Designing a minibinder against a MarR family regulator

The target is a MarR family transcriptional regulator from Eubacteriales.

Target sequence: MDERTVRIEENLRRVCYKIKKKGREILNDVDITPPQFEALQYLIYEQNLTIGELSSRMYLACSTVTDLLDRMERNELVKRVKDENDRRIVRIEVLQKGHDLLQSVMETRRKYVAEIMTELSEDTINGIDDSFRIFNEKVEL

Starting binder sequence: DDDLDRYIDIVERLDMSELEPDDARRLRRLLAEAQEVRRMPRDSPASRAAARDAAIDLLEAGYGVLPEDAFVVR

Predicted starting complex, target first:
């Protein structure tokens, strides 16, 4: 096994671990849990999902998503609304606090990345940018 | 409740020696609390709410700490 390949694999694993840990710390600071934040993202980017649709996106049981949403609603992140065309359908609307929270987390994540690069040369930053772009294009799932 | 039993089973099977100590302590505490709630009768709205809360406490503590698909349904 090429020594460079070994180092690349090890560094990828370590960076992923550190970034995931930092992500959990950021969420703790704003009083939201990881599954709540994942739900919030689906609800903002795909807009007005039903509980069943959200359950499918998250691969969680509908009962679990219902209980998760109850917590988010108590925290004023979301609310249930009836569909305009079929009152039997319940959709999830994200409230202003939920939108502000997503924006705050994303800003904090980006500031953290910027801080990592503060004392790096432009050439090093461009190399990192190119390397992540190339690797992201090459990894197929 | 089905969710409570399922999430207890998931966390009980976990090898916590691979977790950071603070994560492992929190999960052990929440698991013990969930097991106590599971032993209680579900004969009131309050006791059923306690079961749901215990299940979600386990999910929220384990999500992002356990393997990515630990809580996934197919």
């Amino acid at each position: 096994m090429d020594e460079r390949t070994v180092r690349i694999e090890e560094n990828l694993r370590r960076v992923c671990y550190k970034i995931k840990k930092k992500g959990r710390e950021i969420l703790n600071d704003v009083d939201i849990t990881p599954p709540q934040f994942e739900a919030l993202q689906y609800l903002i980017y795909e807009q007005n999902l039903t509980i069943g649709e959200l359950s499918s996106r998250m691969y969680l049981a509908c009962s679990t998503v219902t209980d998760l949403l109850d917590r988010m609603e108590r925290n004023e992140l979301v609310k249930r609304v009836k569909d305009e065309n079929d009152r039997r359908i319940v959709r999830i609307e994200v409230l202003q606090k939920g939108h502000d929270l997503l924006q705050s987390v994303m800003e904090t994540r980006r500031k953290y990345v910027a801080e990592i690069m503060t004392e790096l040369s432009e050439d090093t930053i461009n190399g990192i940018d190119d390397s992540f772009r190339i690797f992201n294009e090459k990894v197929e799932l | 409740d089905d969710d409570l039993d399922r999430y207890i089973d998931i966390v009980e099977r976990l090898d916590m020696s691979e977790l950071e100590p603070d994560d492992a302590r929190r999960l052990r505490r929440l698991l013990a609390e969930a097991q106590e709630v599971r032993r209680m009768p579900r004969d009131s709205p309050a006791s059923r709410a306690a079961a749901r809360d215990a299940a979600i406490d386990l999910l929220e503590a384990g999500y992002g700490v356990l393997p990515e698909d630990a809580f996934v349904v197919r």

All structures and binding effects described here, however plausible, are computed rather than measured.

The first mutant makes the binder substitutions D3->L and G64->N. D3 hydrogen-bonds to target S63 and T64, and the G64 backbone to target R24. The pair is computed to be strongly unfavorable, so the starting sequence remains the working design. No reliable complex emerges. Leucine cannot form side-chain hydrogen bonds, though either change could be responsible.

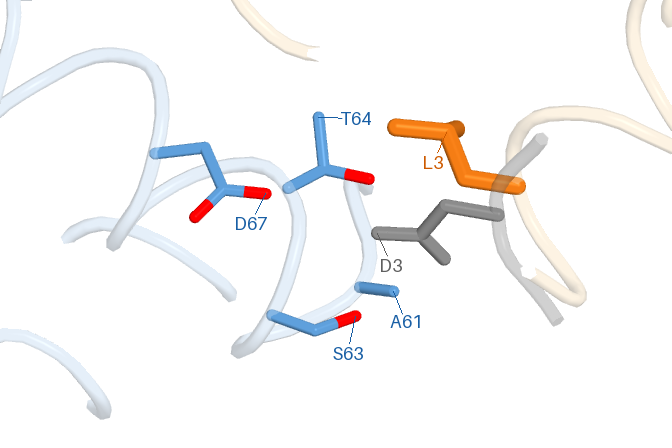
D3->L overlaid on the earlier pose near target A61, S63, T64 and D67, with the old side chain gray, the new orange and target residues blue. In every panel, a dashed line is a polar contact in that particular model; the text follows the consensus of the predictions, so the two can differ.

In helix 3, D53->E lengthens an acid paired with target R71, while I56->A trims a side chain resting on target T64, D67 and R71. This mutant is predicted to bind much more weakly. Its placement is uncertain, but since glutamate preserves the charge, lost isoleucine packing seems the likelier cause.

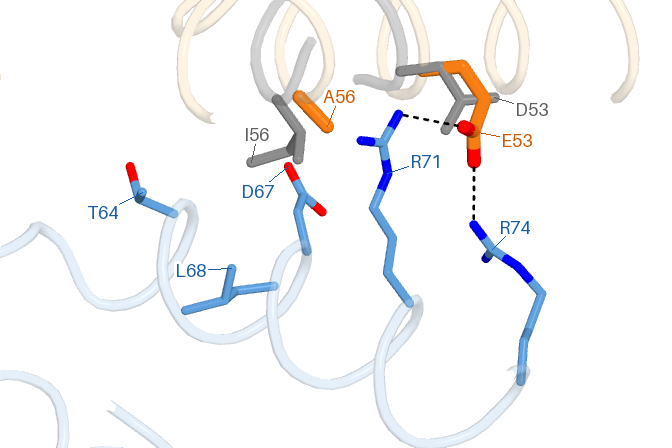
I56->A and D53->E beside target T64, D67, L68, R71 and R74.

A49->E changes a helix 3 residue with no stable target contact, and V72->A shortens a loop residue lying against target Y59. Together they are expected to help, and both enter the working design. E49 finds no partner and A72 only grazes target Y59, so the contacts do not explain the gain.

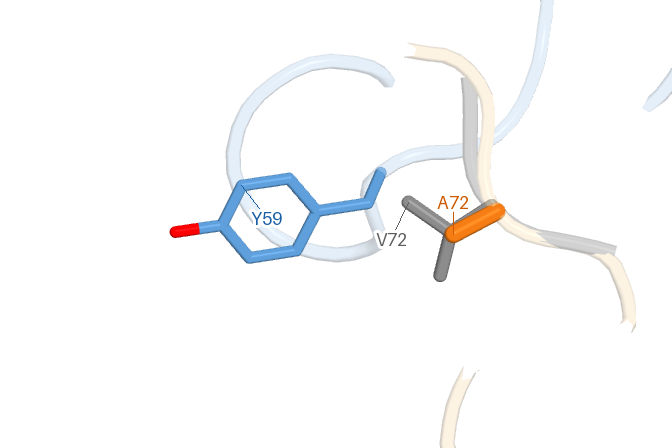
V72->A beside target Y59.

Next come R6->G in helix 1 and F71->R in the C-terminal loop. R6 brushes target A61, and F71 brushes target Y59 and L60. The mutant underperforms badly in silico. Binder Y7 loses its hydrogen bond to target T64, and binder L59 leaves target P35. Glycine may loosen the helix, although its effect is not isolated.

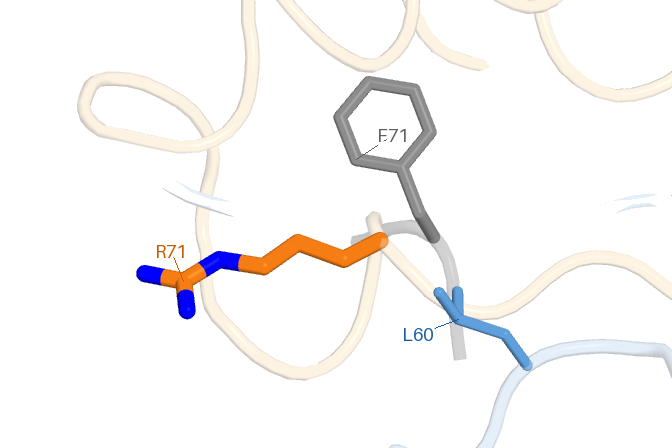
F71->R beside target L60.

D53->Y removes a salt bridge to target R71, while V73->I enlarges a loop residue that touches target L60 and A61 and bonds to the backbone of target Y59. Much weaker binding is predicted. I73 keeps those contacts, but Y53 scarcely reaches target R71 and R74, suggesting that the missing charge matters.

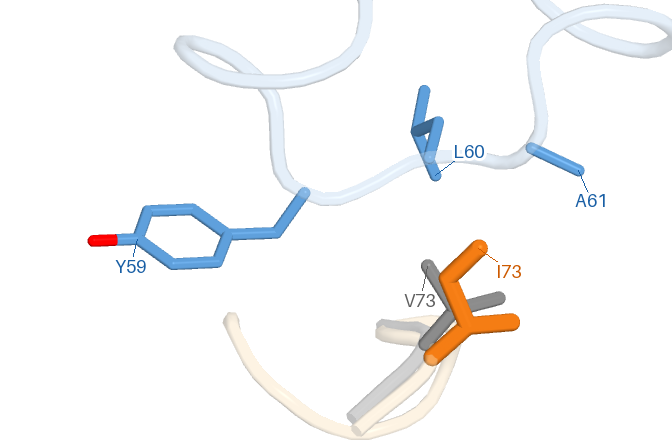
V73->I beside target Y59, L60 and A61.

I10->R alters a helix 1 residue without a lasting target contact, and G64->A adds a methyl group where the backbone bonds to target R24. The combination is computed to be unfavorable. A64 trades that bond for packing against target R24 and P34. R10 gains no partner and might disturb the binder's own fold.

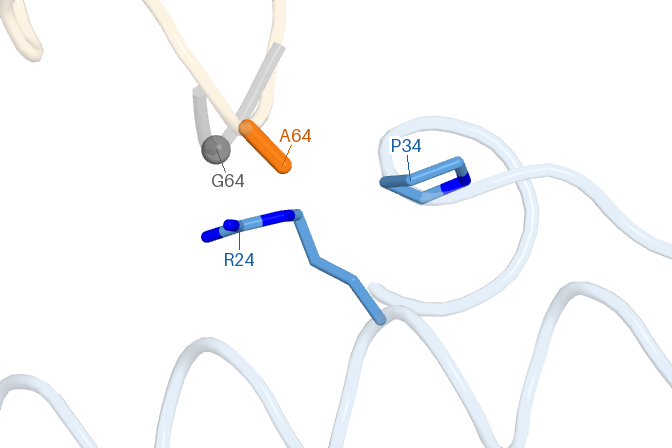
G64->A beside target R24 and P34.

Another mutant combines D53->S, D57->L, L59->I and F71->L. Both aspartates pair with target R71, L59 sits against target P35, L60 and L68, and F71 lies at the interface edge. These substitutions are expected to hurt considerably. The binder shifts, both salt bridges vanish, and I59 retains only target P35. Lost charge and poorer packing probably both contribute.

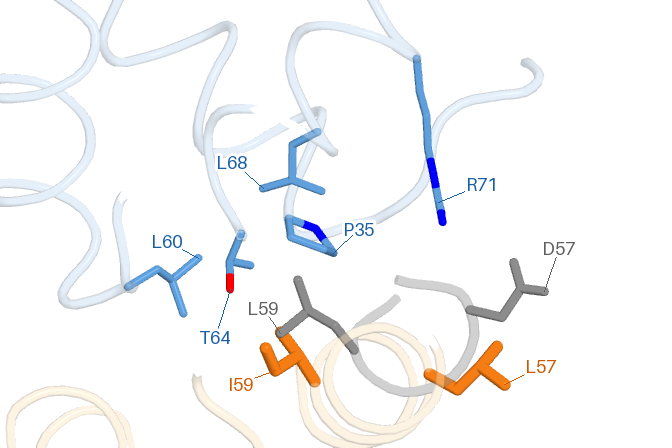
L59->I and D57->L beside target P35, L60, T64, L68 and R71.

D23->E and D57->E lengthen the acids paired with target R24 and R71, respectively. They come with L59->M, at the nonpolar patch around target P35, and the peripheral F71->L. In silico, this set underperforms by a wide margin. No dependable arrangement is found, hinting that shape matters even when charge is conserved.

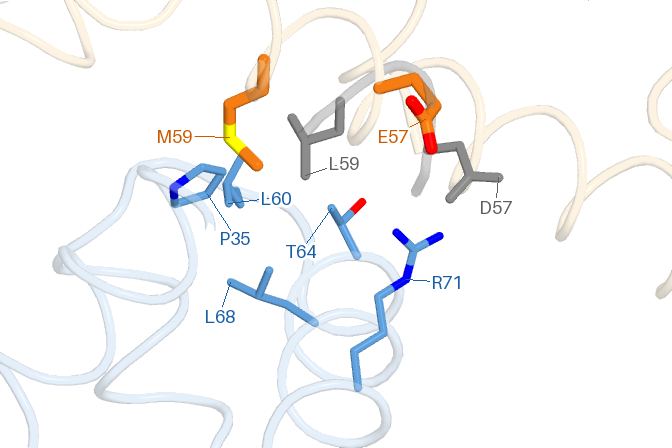
L59->M and D57->E beside target P35, L60, T64, L68 and R71.

L59->F puts a ring where leucine meets target P35, L60 and L68, and G64->A again replaces the glycine bonded to target R24. The mutant is predicted to bind more tightly and becomes the working design. F59 keeps leucine's partners and adds target T64, while A64 rests on target P34. Fuller nonpolar packing may outweigh the contacts that binder D3 and I56 lose with target T64, though neither substitution is tested alone.

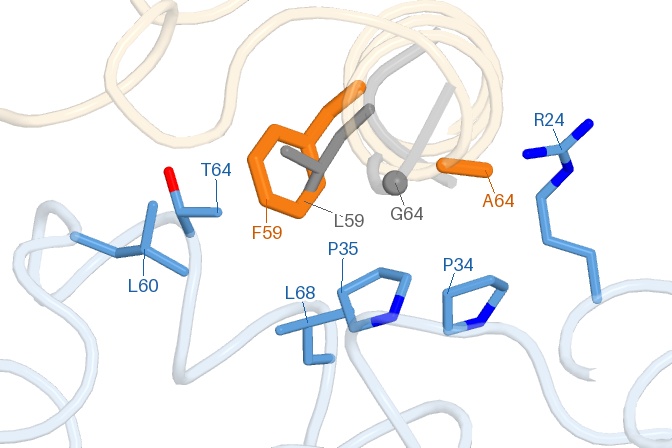
L59->F and G64->A beside target R24, P34, P35, L60, T64 and L68.

D3->Q neutralizes the acid bonded to target S63, and F59->H replaces the ring covering target P35, L60, T64 and L68. The computed effect is very unfavorable. The binder cannot be placed with confidence, plausibly because the smaller, polar histidine suits this largely hydrophobic patch poorly.

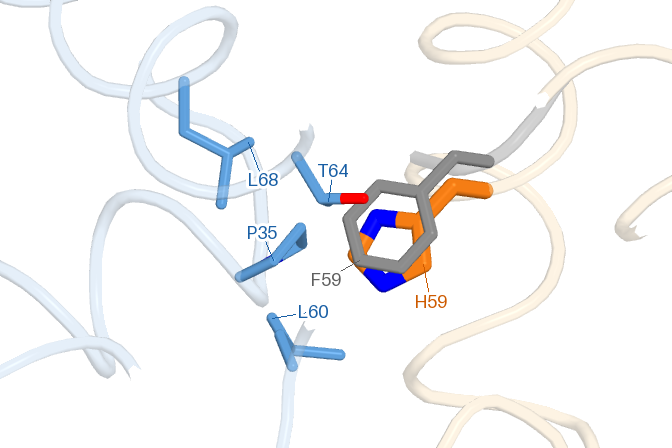
F59->H beside target P35, L60, T64 and L68.

In helix 2, D23->P replaces the acid paired with target R24, while in helix 3, A64->N enlarges the residue on target P34. This pair is expected to hurt greatly. N64 reaches target K20, P34 and R24, but the salt bridge is gone and binder F59 loses target L68. Lost charge, proline strain or crowding at position 64 could each contribute.

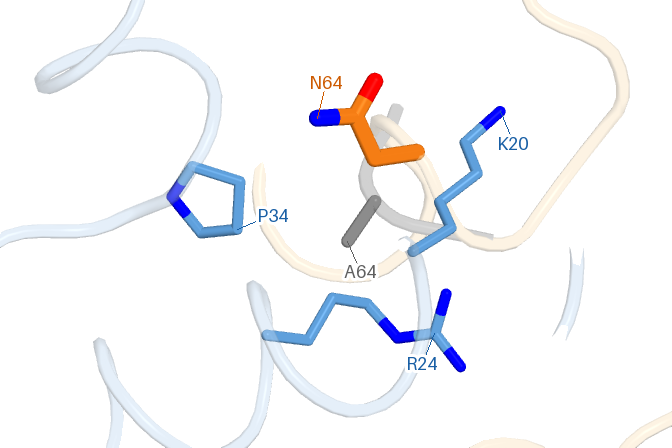
A64->N beside target K20, R24 and P34.

D53->W and E60->I remove two acids paired with target R71. E60 also hydrogen-bonds to target T33 and Q36 and lies against target P35 and L68. The prediction is far weaker binding. W53 leans on target R71, and I60 touches only target T33. Hydrophobic bulk apparently cannot replace this polar network.

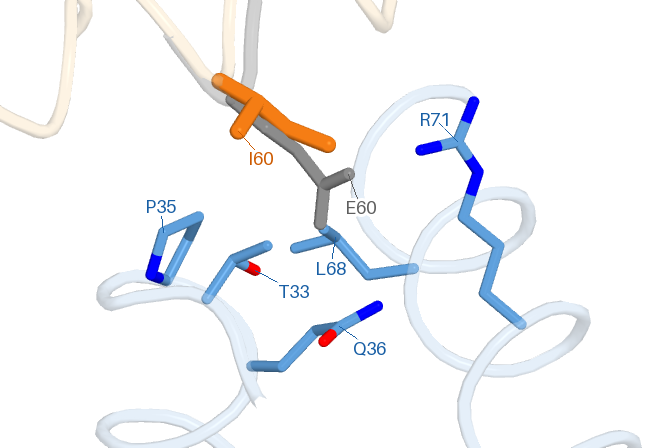
E60->I beside target T33, P35, Q36, L68 and R71.

I56->Y enlarges a residue now lying on target D67, L68 and R71, and A72->W enlarges one skimming target Y59. The mutant underperforms in silico. Y56 keeps the same partners and W72 settles against target Y59, but binder F59 and E60 lose target L68, and E60 loses its salt bridge. The tyrosine may be crowding its neighbors.

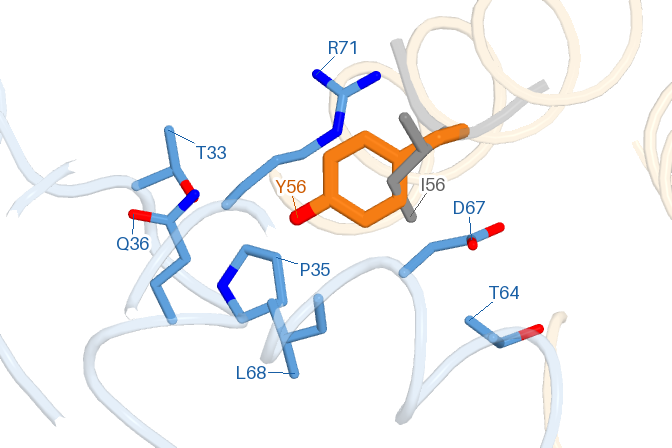
I56->Y beside target T33, P35, Q36, T64, D67, L68 and R71.

Y7->N, M16->L, M40->Q and D53->E arrive together. Y7 touches and hydrogen-bonds to target T64, the loop methionines have no regular target partners, and D53 pairs with target R71. The set is computed to be favorable and joins the working design. N7, L16 and Q40 make no persistent target contacts, whereas E53 bridges target R71 and R74. Glutamate's longer reach is a plausible explanation, but the other substitutions may share the credit.

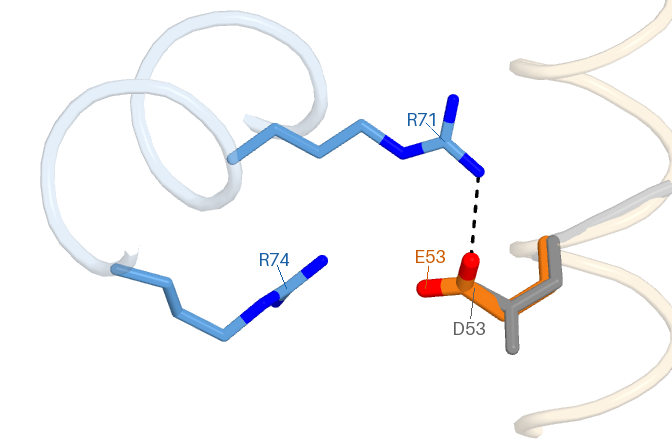
D53->E beside target R71 and R74.

E53->R reverses the charge facing those arginines, and I56->A cuts back the residue on target D67, L68 and R71. In the loop, A70->F changes a noncontacting residue and A72->V one grazing target Y59. This mutant is predicted to bind far more weakly. V72 regains its packing, but R53 and A56 hardly meet the target, pointing to charge repulsion and an unfilled space.

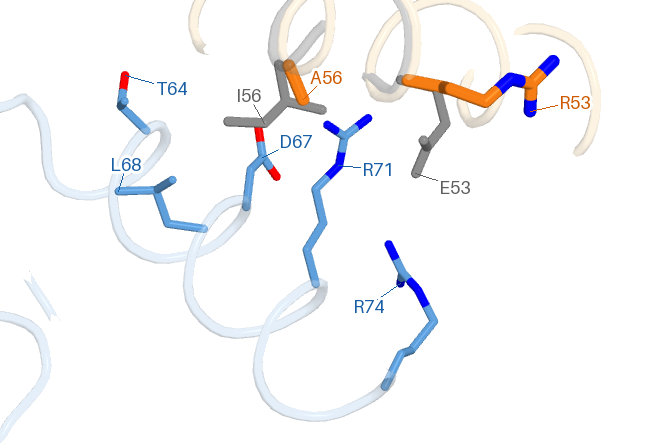
I56->A and E53->R beside target T64, D67, L68, R71 and R74.

D3->E extends the acid bonded to target S63, and D23->T replaces the partner of target R24. The pair is expected to hurt. E3 hydrogen-bonds to both target S63 and T64, yet T23 holds no contact, so the lost salt bridge may cost more than E3 recovers.

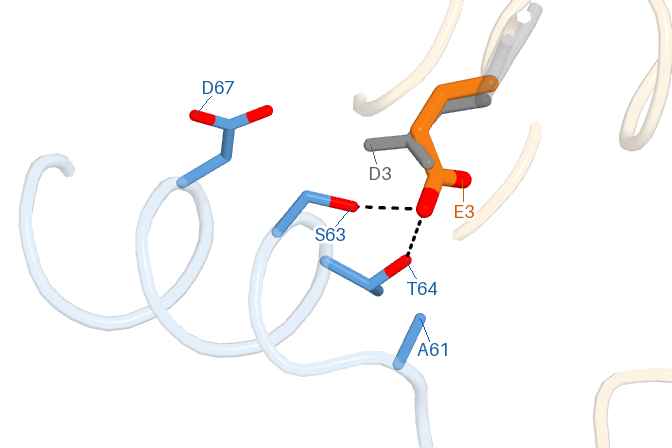
D3->E beside target A61, S63, T64 and D67.

E20->D shortens a loop acid touching target Y17 and K21. With it come E53->Y and D57->E, changing partners of target R71, and F59->H, changing the ring on target P35, L60 and T64. The mutant underperforms severely in silico. No trustworthy complex is obtained, so the cause is unclear, though Y53 and H59 each appear in earlier unfavorable mutants.

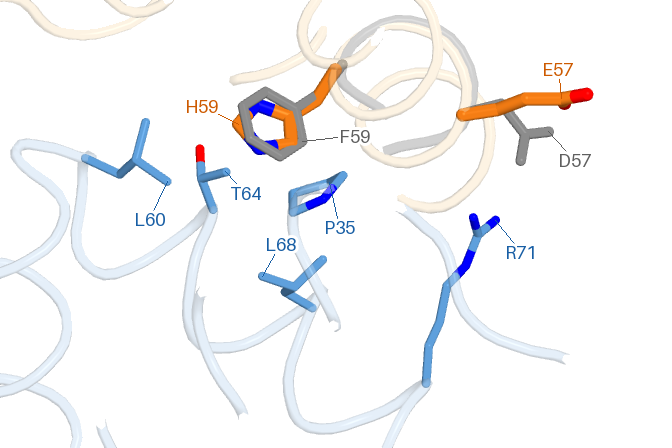
F59->H and D57->E overlaid on the earlier pose near target P35, L60, T64, L68 and R71.

The best design carries Y7->N, M16->L, M40->Q, A49->E, D53->E, L59->F, G64->A and V72->A. Its interface is modelled with confidence, and it is predicted to bind much more tightly than the start.

Final binder sequence: DDDLDRNIDIVERLDLSELEPDDARRLRRLLAEAQEVRRQPRDSPASREAAREAAIDLFEAGYAVLPEDAFAVR

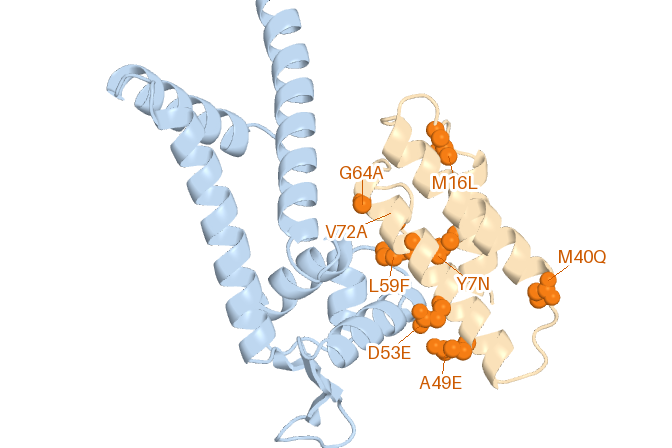
The final complex, with the target pale blue, the binder pale orange and side chains that differ from the start as orange spheres.

The predictions favor an interface carried by binder helix 3. Acids at binder positions 53, 57 and 60 surround target R71, with E53 also reaching target R74 and E60 bonding to target T33 and Q36. Beside them, the favored binder residues are a medium-sized hydrophobe at 56, phenylalanine at 59 against target P35 and L60, and a small residue at 64. Binder Y63, never varied, contacts target P35 and E38.

At the edges, the favored design keeps binder E20 and D23 opposite target K21 and R24, binder D3 bonded to target S63, and the backbone of binder V73 paired with target Y59. The predictions argue against removing the acids that face arginines, putting alanine or tyrosine at binder position 56, or using histidine at 59 or asparagine at 64. Because every mutant combines substitutions, each of these preferences remains an inference.